# Recognizing a helical face of ribonuclease P protein component 3

An arginine sits in a loop beside a stretch of leucines, isoleucine and alanines on ribonuclease P protein component 3 from unclassified Candidatus Bathyarchaeota. This surface was the target of a 93-residue minibinder. All structures and effects described here came from a prediction model, and real binding may differ.

Target sequence: MRKYIDLHFRPSTPDKVKEMLTLASELGYGQVASTIQATGVDSRITIAARLDLEAKRSRELLDALNKSRRRFDIIAVKCLTKEVARQAAKDDRVDILKFPDDPTLRKHNWLDHHEAELVEGTERAYEVDACDLIANSPTHLAKVINQIKRDLAVAAKHDINIILSSGASTPLAMREPRALTALASLLDIEEDCATDMISTIPEAILRRNRAKLEEEL

Starting binder: MSKKEKKRRRKLRRYARFLGFASAEELLDEVFKDFEDEEEKKKVLEGVVKFLGRIVAAAKSRGKKKIRSKEERDKELKKVRPEANNLRKLARR

Predicted complex (target, then binder):
Amino acid sequence: MRKYIDLHFRPSTPDKVKEMLTLASELGYGQVASTIQATGVDSRITIAARLDLEAKRSRELLDALNKSRRRFDIIAVKCLTKEVARQAAKDDRVDILKFPDDPTLRKHNWLDHHEAELVEGTERAYEVDACDLIANSPTHLAKVINQIKRDLAVAAKHDINIILSSGASTPLAMREPRALTALASLLDIEEDCATDMISTIPEAILRRNRAKLEEEL
Amino acid sequence: MSKKEKKRRRKLRRYARFLGFASAEELLDEVFKDFEDEEEKKKVLEGVVKFLGRIVAAAKSRGKKKIRSKEERDKELKKVRPEANNLRKLARR
């Protein structure tokens, strides 16, 4: 039986984490990652610590990565510039690459073949958040879809791992596994591929990083 | 009818026409065919209409101007029903 995993919870408060963990278990998830942890949580599902970084310059990114060492199970970088996209792609501390959901910030900044060459052959992944497909304004939606599909085409050529996550900040933004895989079809992703993107692929990221953290301690 | 409801109805008519349905009512009947509770339909309607807009936008990004066959229409509806069911589960909490 597959273990379903959502690597991107972004709750605003620790109380929201508790509520979201309860719901995640009810929705059929076995593991999640969250940007905020809650203390005293008795949860039947495993929760990993996630860091979301944004940077416009490489030095900024490197400083943040050095500061956050050993504090997080996974690190995702939202690449606001081509410079940062290149730096994030070559730094193996970065598990997840993300690109802006605002089409104007993406005019010259998408997953290109050079960045893909730096990531290929690893468990590191390009992430699509369901909230970006649902919450974006109507005037930008078709453009956002096309921009993500452009990234996915590059990722496919280089066999780069894709993960699909909710990006939920509230329980109402969460998605059960079947809803996430159905939503991936907006991007022309086949159901079997989408199932891996919410199970075996994110599991490999967590397994790799757990081993690294244990070795360093 | 409120301003919000009139705006939603205009969107639904537009989406129904694009997807090859005769009316907004026909579209909603197909989306909600597995729903038995009218109060649950009301609770999830806003989210369903929003997601239908995403379906239409994705089809337009593939170059479609209108869905012309029942087979294509049914393929698009397969994307909507899991989302509607998810919203129903959330509303039941």

The binder met the site mainly through helices 3 and 4. Below, residues numbered 50 to 93 belong to the binder, and all others, including that arginine, R175, to the target. Each mutant was compared with the reference, the best design up to that point.

## The two contact helices

P82M replaced a helix 4 proline that rested against R178 and A182. The mutant was a much poorer predicted binder and was dropped. The model could not place it with confidence, perhaps because the longer methionine needed more room than this spot allowed.

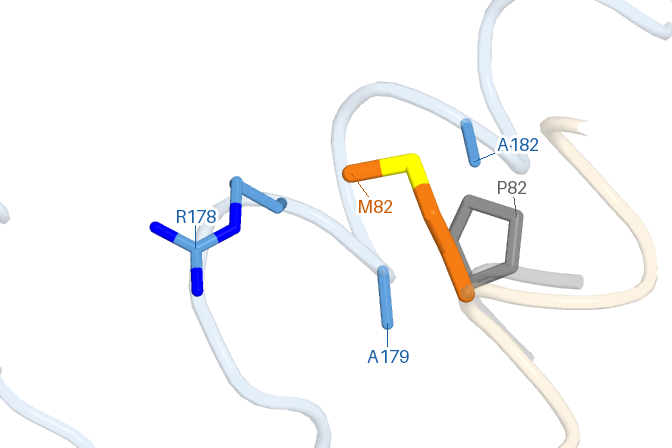
P82M beside target R178, A179 and A182, with the old side chain gray, the new one orange and target residues blue. In every panel, a dashed line is a polar contact in that particular model; the description keeps to bonds found in a majority of the models.

R54H changed a helix 3 arginine that touched I134 and L141 and hydrogen-bonded to the backbone of I134 and N136. Expected to be a stronger binder, this mutant became the reference. Histidine kept those interactions and added P138 and L186, although K50 stopped lying against I134. A compact ring probably suited this largely nonpolar hollow better than a long, charged chain.

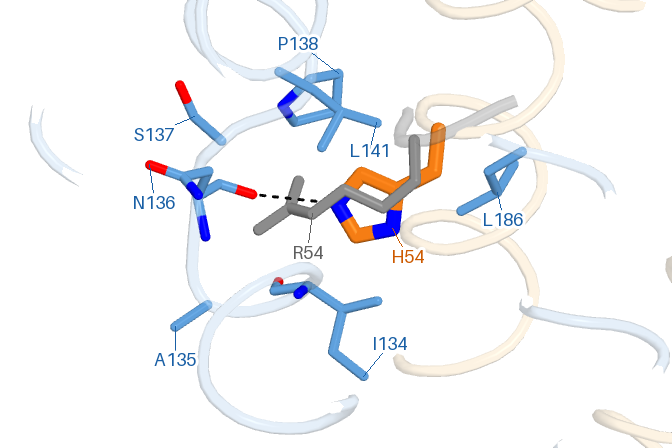
R54H among target I134, N136, P138, L141 and L186.

N86R altered an asparagine that bonded to the backbone of M174 and E176 and lay against R175, E176 and A179. The result was a far poorer predicted binder, and it was discarded. Arginine bonded to the L172 and M174 backbone but lost E176 and A179, while L90 left L23. Its positive charge sat near R175, making repulsion a likely contributor.

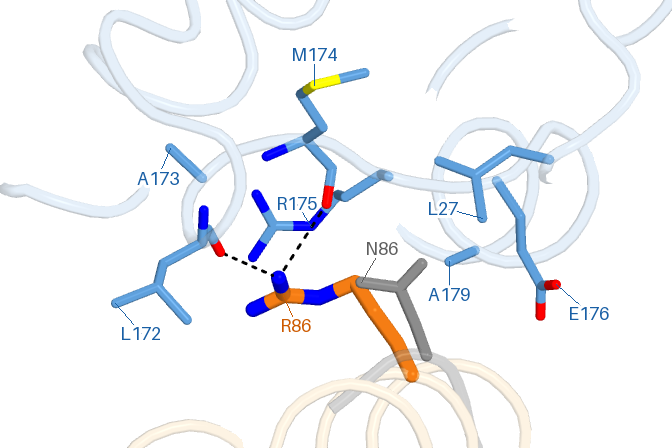
N86R near target L172, M174, R175, E176 and A179.

K50N removed a lysine that was hydrogen-bonded to the I134 backbone. Predicted binding was about the same, so the reference stood. Asparagine found no steady partner, while K89 gained contact with L27. The lysine's bond apparently mattered little.

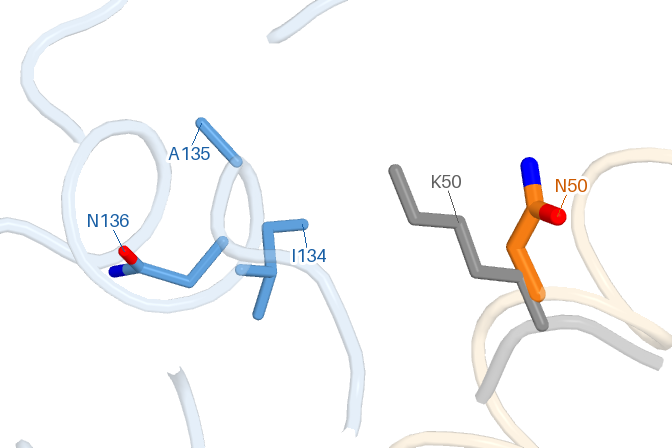
K50N next to target I134, A135 and N136.

E83I replaced a glutamate that formed a salt bridge with R175. The mutant was expected to be a weaker binder and was not kept. Isoleucine reached A179 and L183, and F51 gained L186, but the bridge vanished, as did the bonds from H54 to I134 and from N86 to M174. The added nonpolar contact seemingly did not repay these polar losses.

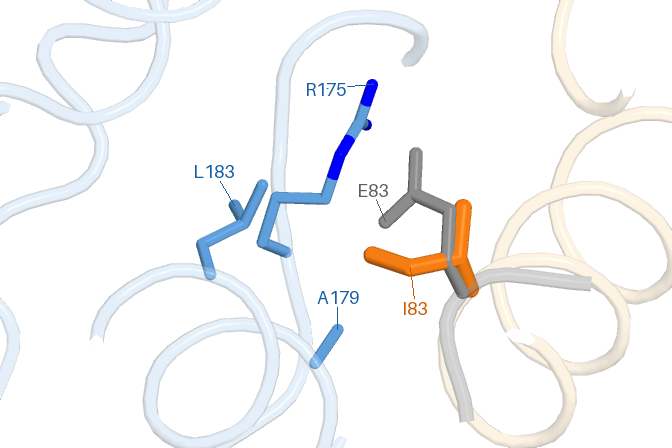
E83I with target R175, A179 and L183.

## The rim and the arginine loop

R62V and K78W were made together. R62 had formed a salt bridge with D188, though close to the like charge of K149, and K78 had only grazed R178. This much poorer predicted binder was set aside. No reliable arrangement emerged; losing the bridge was a plausible cause, but so was the bulky tryptophan.

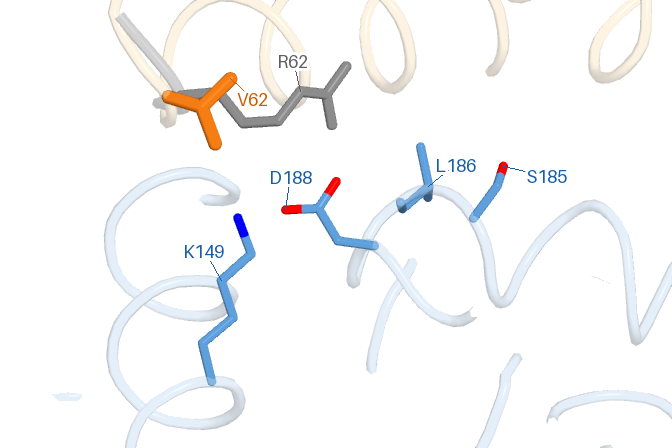
R62V, overlaid on the reference pose, near target K149, L186 and D188.

Another mutant paired S61N, at a serine touching A142, with N86H, at the asparagine holding the M174 and E176 backbone. It was a better predicted binder, and both mutations entered the reference. N61 hydrogen-bonded to N146, while H86 kept the asparagine's contacts and added L27. Elsewhere, F51 gained L186, E83 settled against R175, and H54 lost its bond to I134. Either mutation could have supplied the gain, although histidine, usually neutral, seemed to fit the loop where arginine had not.

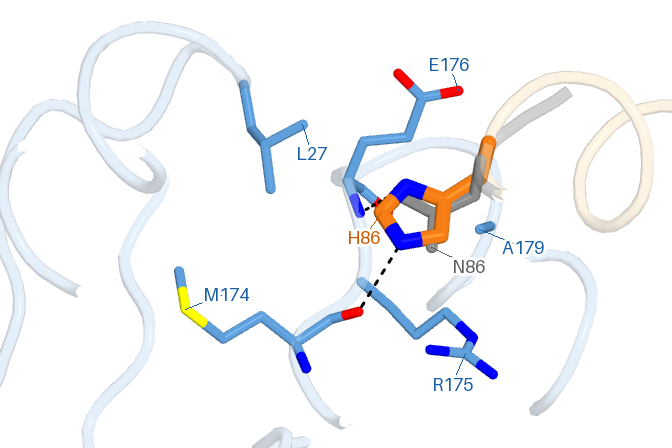
N86H against target L27, M174, R175, E176 and A179.

H54R restored the original arginine in place of a histidine that touched I134, P138, L141 and L186 and bonded to the N136 backbone. The reversion was expected to be a weaker binder, so histidine stayed. Arginine bonded to the backbone of L133, I134 and N136 but kept only L141 as a nonpolar partner, and F51 lost L186. A close fit apparently counted for more here than extra hydrogen bonds.

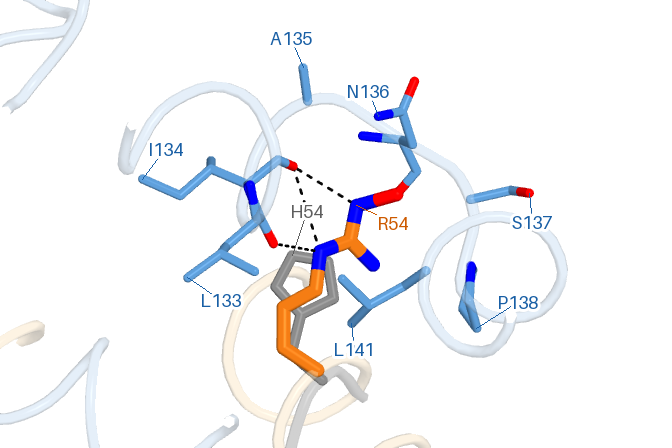
H54R among target L133, I134, N136, P138 and L141.

E83Y exchanged the glutamate that lay against R175 and paired with its charge. A better predicted binder resulted and became the reference. Tyrosine hydrogen-bonded to R175 while lying against it, A179 and L183, and A182 changed partners from P82 to F51. Tyrosine probably succeeded by covering the nonpolar patch, as isoleucine had, while keeping a polar link to the arginine.

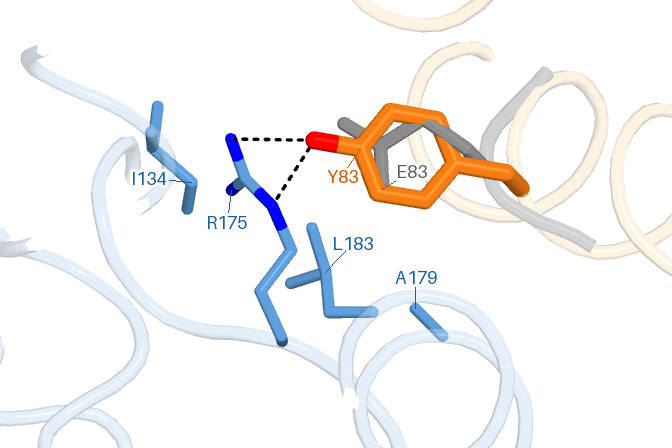
E83Y with target I134, R175, A179 and L183.

## The nonpolar face and its flanks

H54W and A58F enlarged both the histidine in the hollow and an alanine touching L186. The pair was expected to be a much weaker binder and was not retained. Tryptophan met L133, I134, L141, L183 and L186 but lost P138 and the N136 bond, while phenylalanine met I145 and L186. N61 drew away from A142, and R62 no longer lay against D188. Together, the large rings may have propped helix 3 out of position.

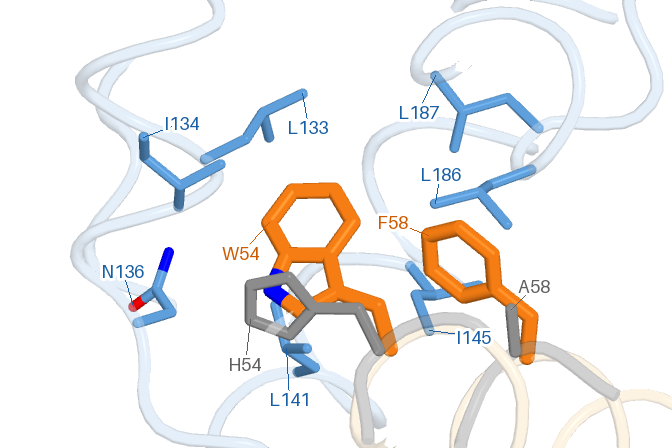
H54W and A58F facing target I134, N136, L141, I145 and L186.

H86E and R93N changed the histidine bonded to the target's loop and the terminal arginine, which touched L23 and formed a salt bridge with E26. Predicted binding was far poorer, and neither was kept. The model settled on no dependable complex. A negative charge near E176 or the loss of the E26 bridge could have been responsible.

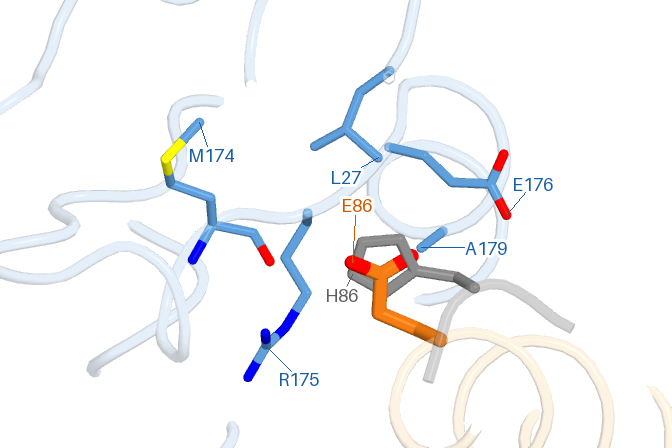
H86E near target L27, M174, R175, E176 and A179.

F51Y added a hydroxyl to the phenylalanine resting on A182, L183 and L186. This mutant was a poorer predicted binder, leaving F51 in place. Tyrosine kept those neighbors and even bonded to the A182 backbone, so the contacts alone did not explain the loss. Stripping water from a hydroxyl may have cost more than the bond returned.

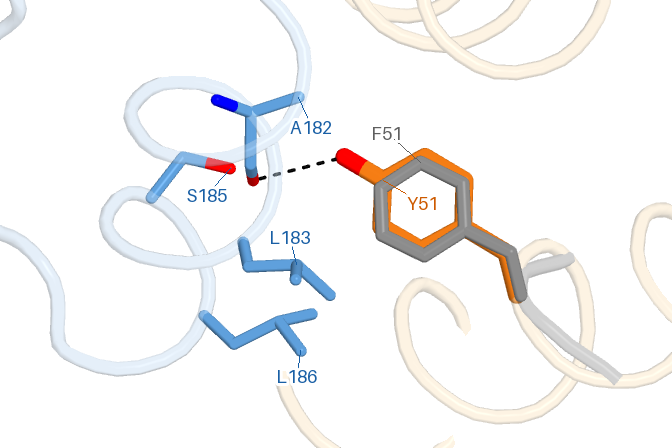
F51Y against target A182, L183, S185 and L186.

L87R and R93K replaced a leucine that just brushed R175 and the arginine contacting L23 and E26. The mutant, expected to be a far weaker binder, was abandoned. Its position on the target was uncertain. Lysine preserved the charge at 93, whereas R87 might have repelled R175, but the two effects could not be separated.

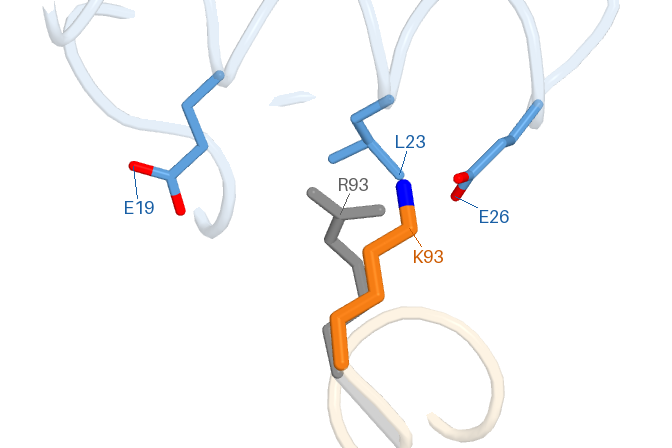
R93K, overlaid on the reference pose, near target E19, L23 and E26.

F51L and Y83G shrank the phenylalanine on A182, L183 and L186 and the tyrosine on R175, A179 and L183. They gave a much poorer predicted binder, and the reference was unchanged. No trustworthy pose was found. Removing both rings probably left the surface around L183 uncovered, and glycine may also have loosened helix 4.

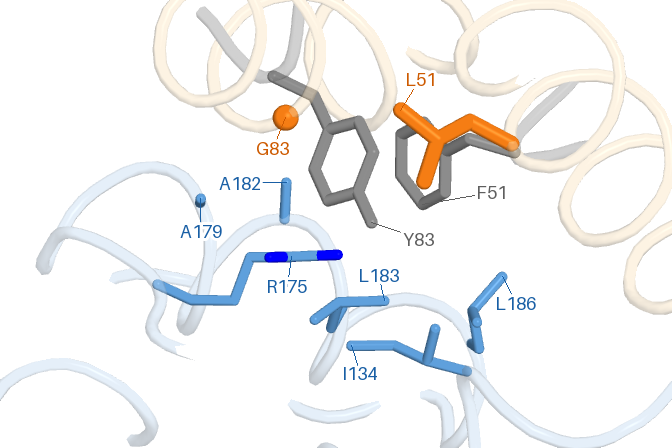
Y83G and F51L, overlaid on the reference pose, with target R175, A179, A182, L183 and L186.

## The surroundings of R175 and R178

Y83W replaced the tyrosine that bonded to R175 and covered A179 and L183. It was expected to be a weaker binder and was passed over. Tryptophan kept the nonpolar contacts and added I134 but made no hydrogen bond to R175. As with isoleucine, nonpolar surface seemed a poor substitute for that link.

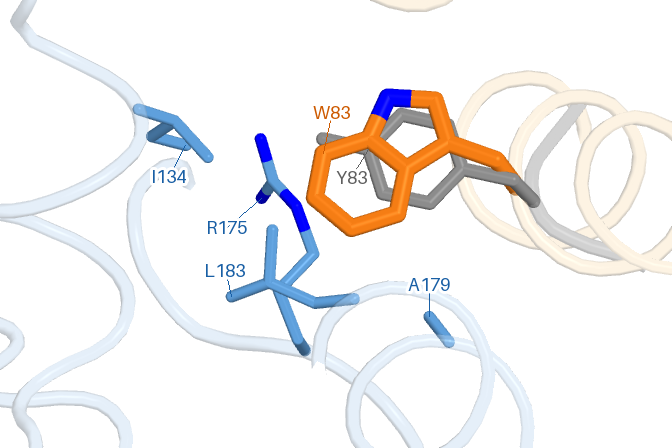
Y83W with target I134, R175, A179 and L183.

K78H changed the lysine at the fringe of R178. The mutant was neither a better nor a poorer predicted binder, and lysine was retained. Histidine only skimmed R178 and E191, suggesting that this position contributed little to the interface.

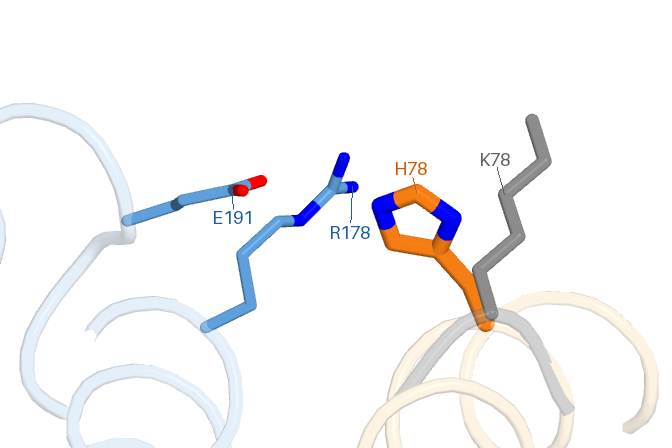
K78H near target R178 and E191.

Y83D put a short acidic residue in place of the tyrosine spanning R175, A179 and L183. This was a far poorer predicted binder and went no further. The complex could not be modelled confidently. Aspartate carried the same charge as the original glutamate, but may have been too short to engage R175 or cover the patch.

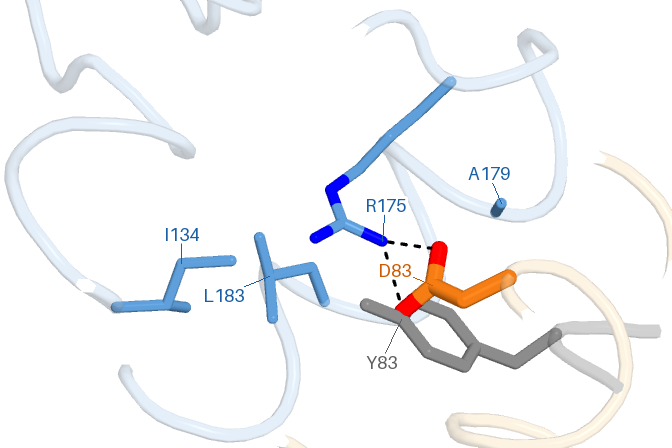
Y83D near target I134, R175, A179 and L183.

L87Y enlarged the leucine in slight contact with R175. Expected to be a much weaker binder, it was not adopted. The model offered no convincing placement, and so slight a contact did not explain the size of the loss. The ring might have crowded Y83 or the target's loop.

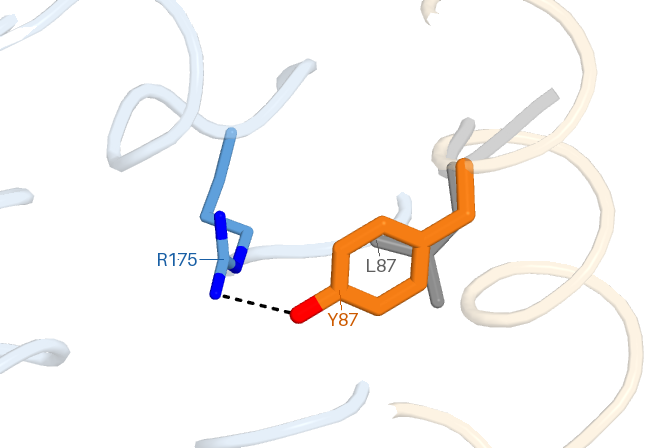
L87Y beside target R175.

## What the target favored

The best design carried R54H, S61N, E83Y and N86H. It was a far better predicted binder than the start, with a confidently modelled interface.

Final binder: MSKKEKKRRRKLRRYARFLGFASAEELLDEVFKDFEDEEEKKKVLEGVVKFLGHIVAAAKNRGKKKIRSKEERDKELKKVRPYANHLRKLARR

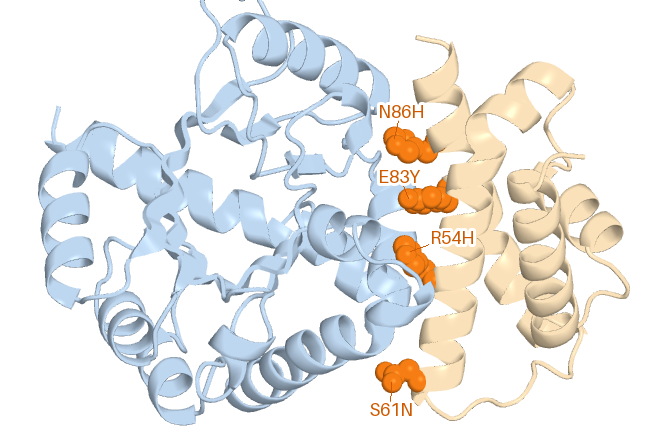
The final complex, with the target pale blue, the binder pale orange and side chains that differ from the start as orange spheres.

The predictions favored rings of moderate size across the center of the interface. Position 51 preferred phenylalanine to tyrosine against A182, L183 and L186. Position 54 preferred histidine, which filled the hollow and bonded to the N136 backbone. Position 83 did best with tyrosine, which both covered A179 and L183 and bonded to R175. Histidine at 86, holding the M174 and E176 backbone, and asparagine at 61, bonding to N146, were favored as a pair.

Around this center, the best model kept salt bridges from R62 to D188, K89 to E176 and R93 to E26, with L90 against L23 and L172, although none was tested alone. Positions 50 and 78 tolerated the single mutations tried there. The predictions argued against replacing P82 or L87 with the larger residues tried, putting bulky rings at both 54 and 58, placing arginine at 86 beside R175, and giving position 83 a side chain that was very short or lacked a polar link to that arginine.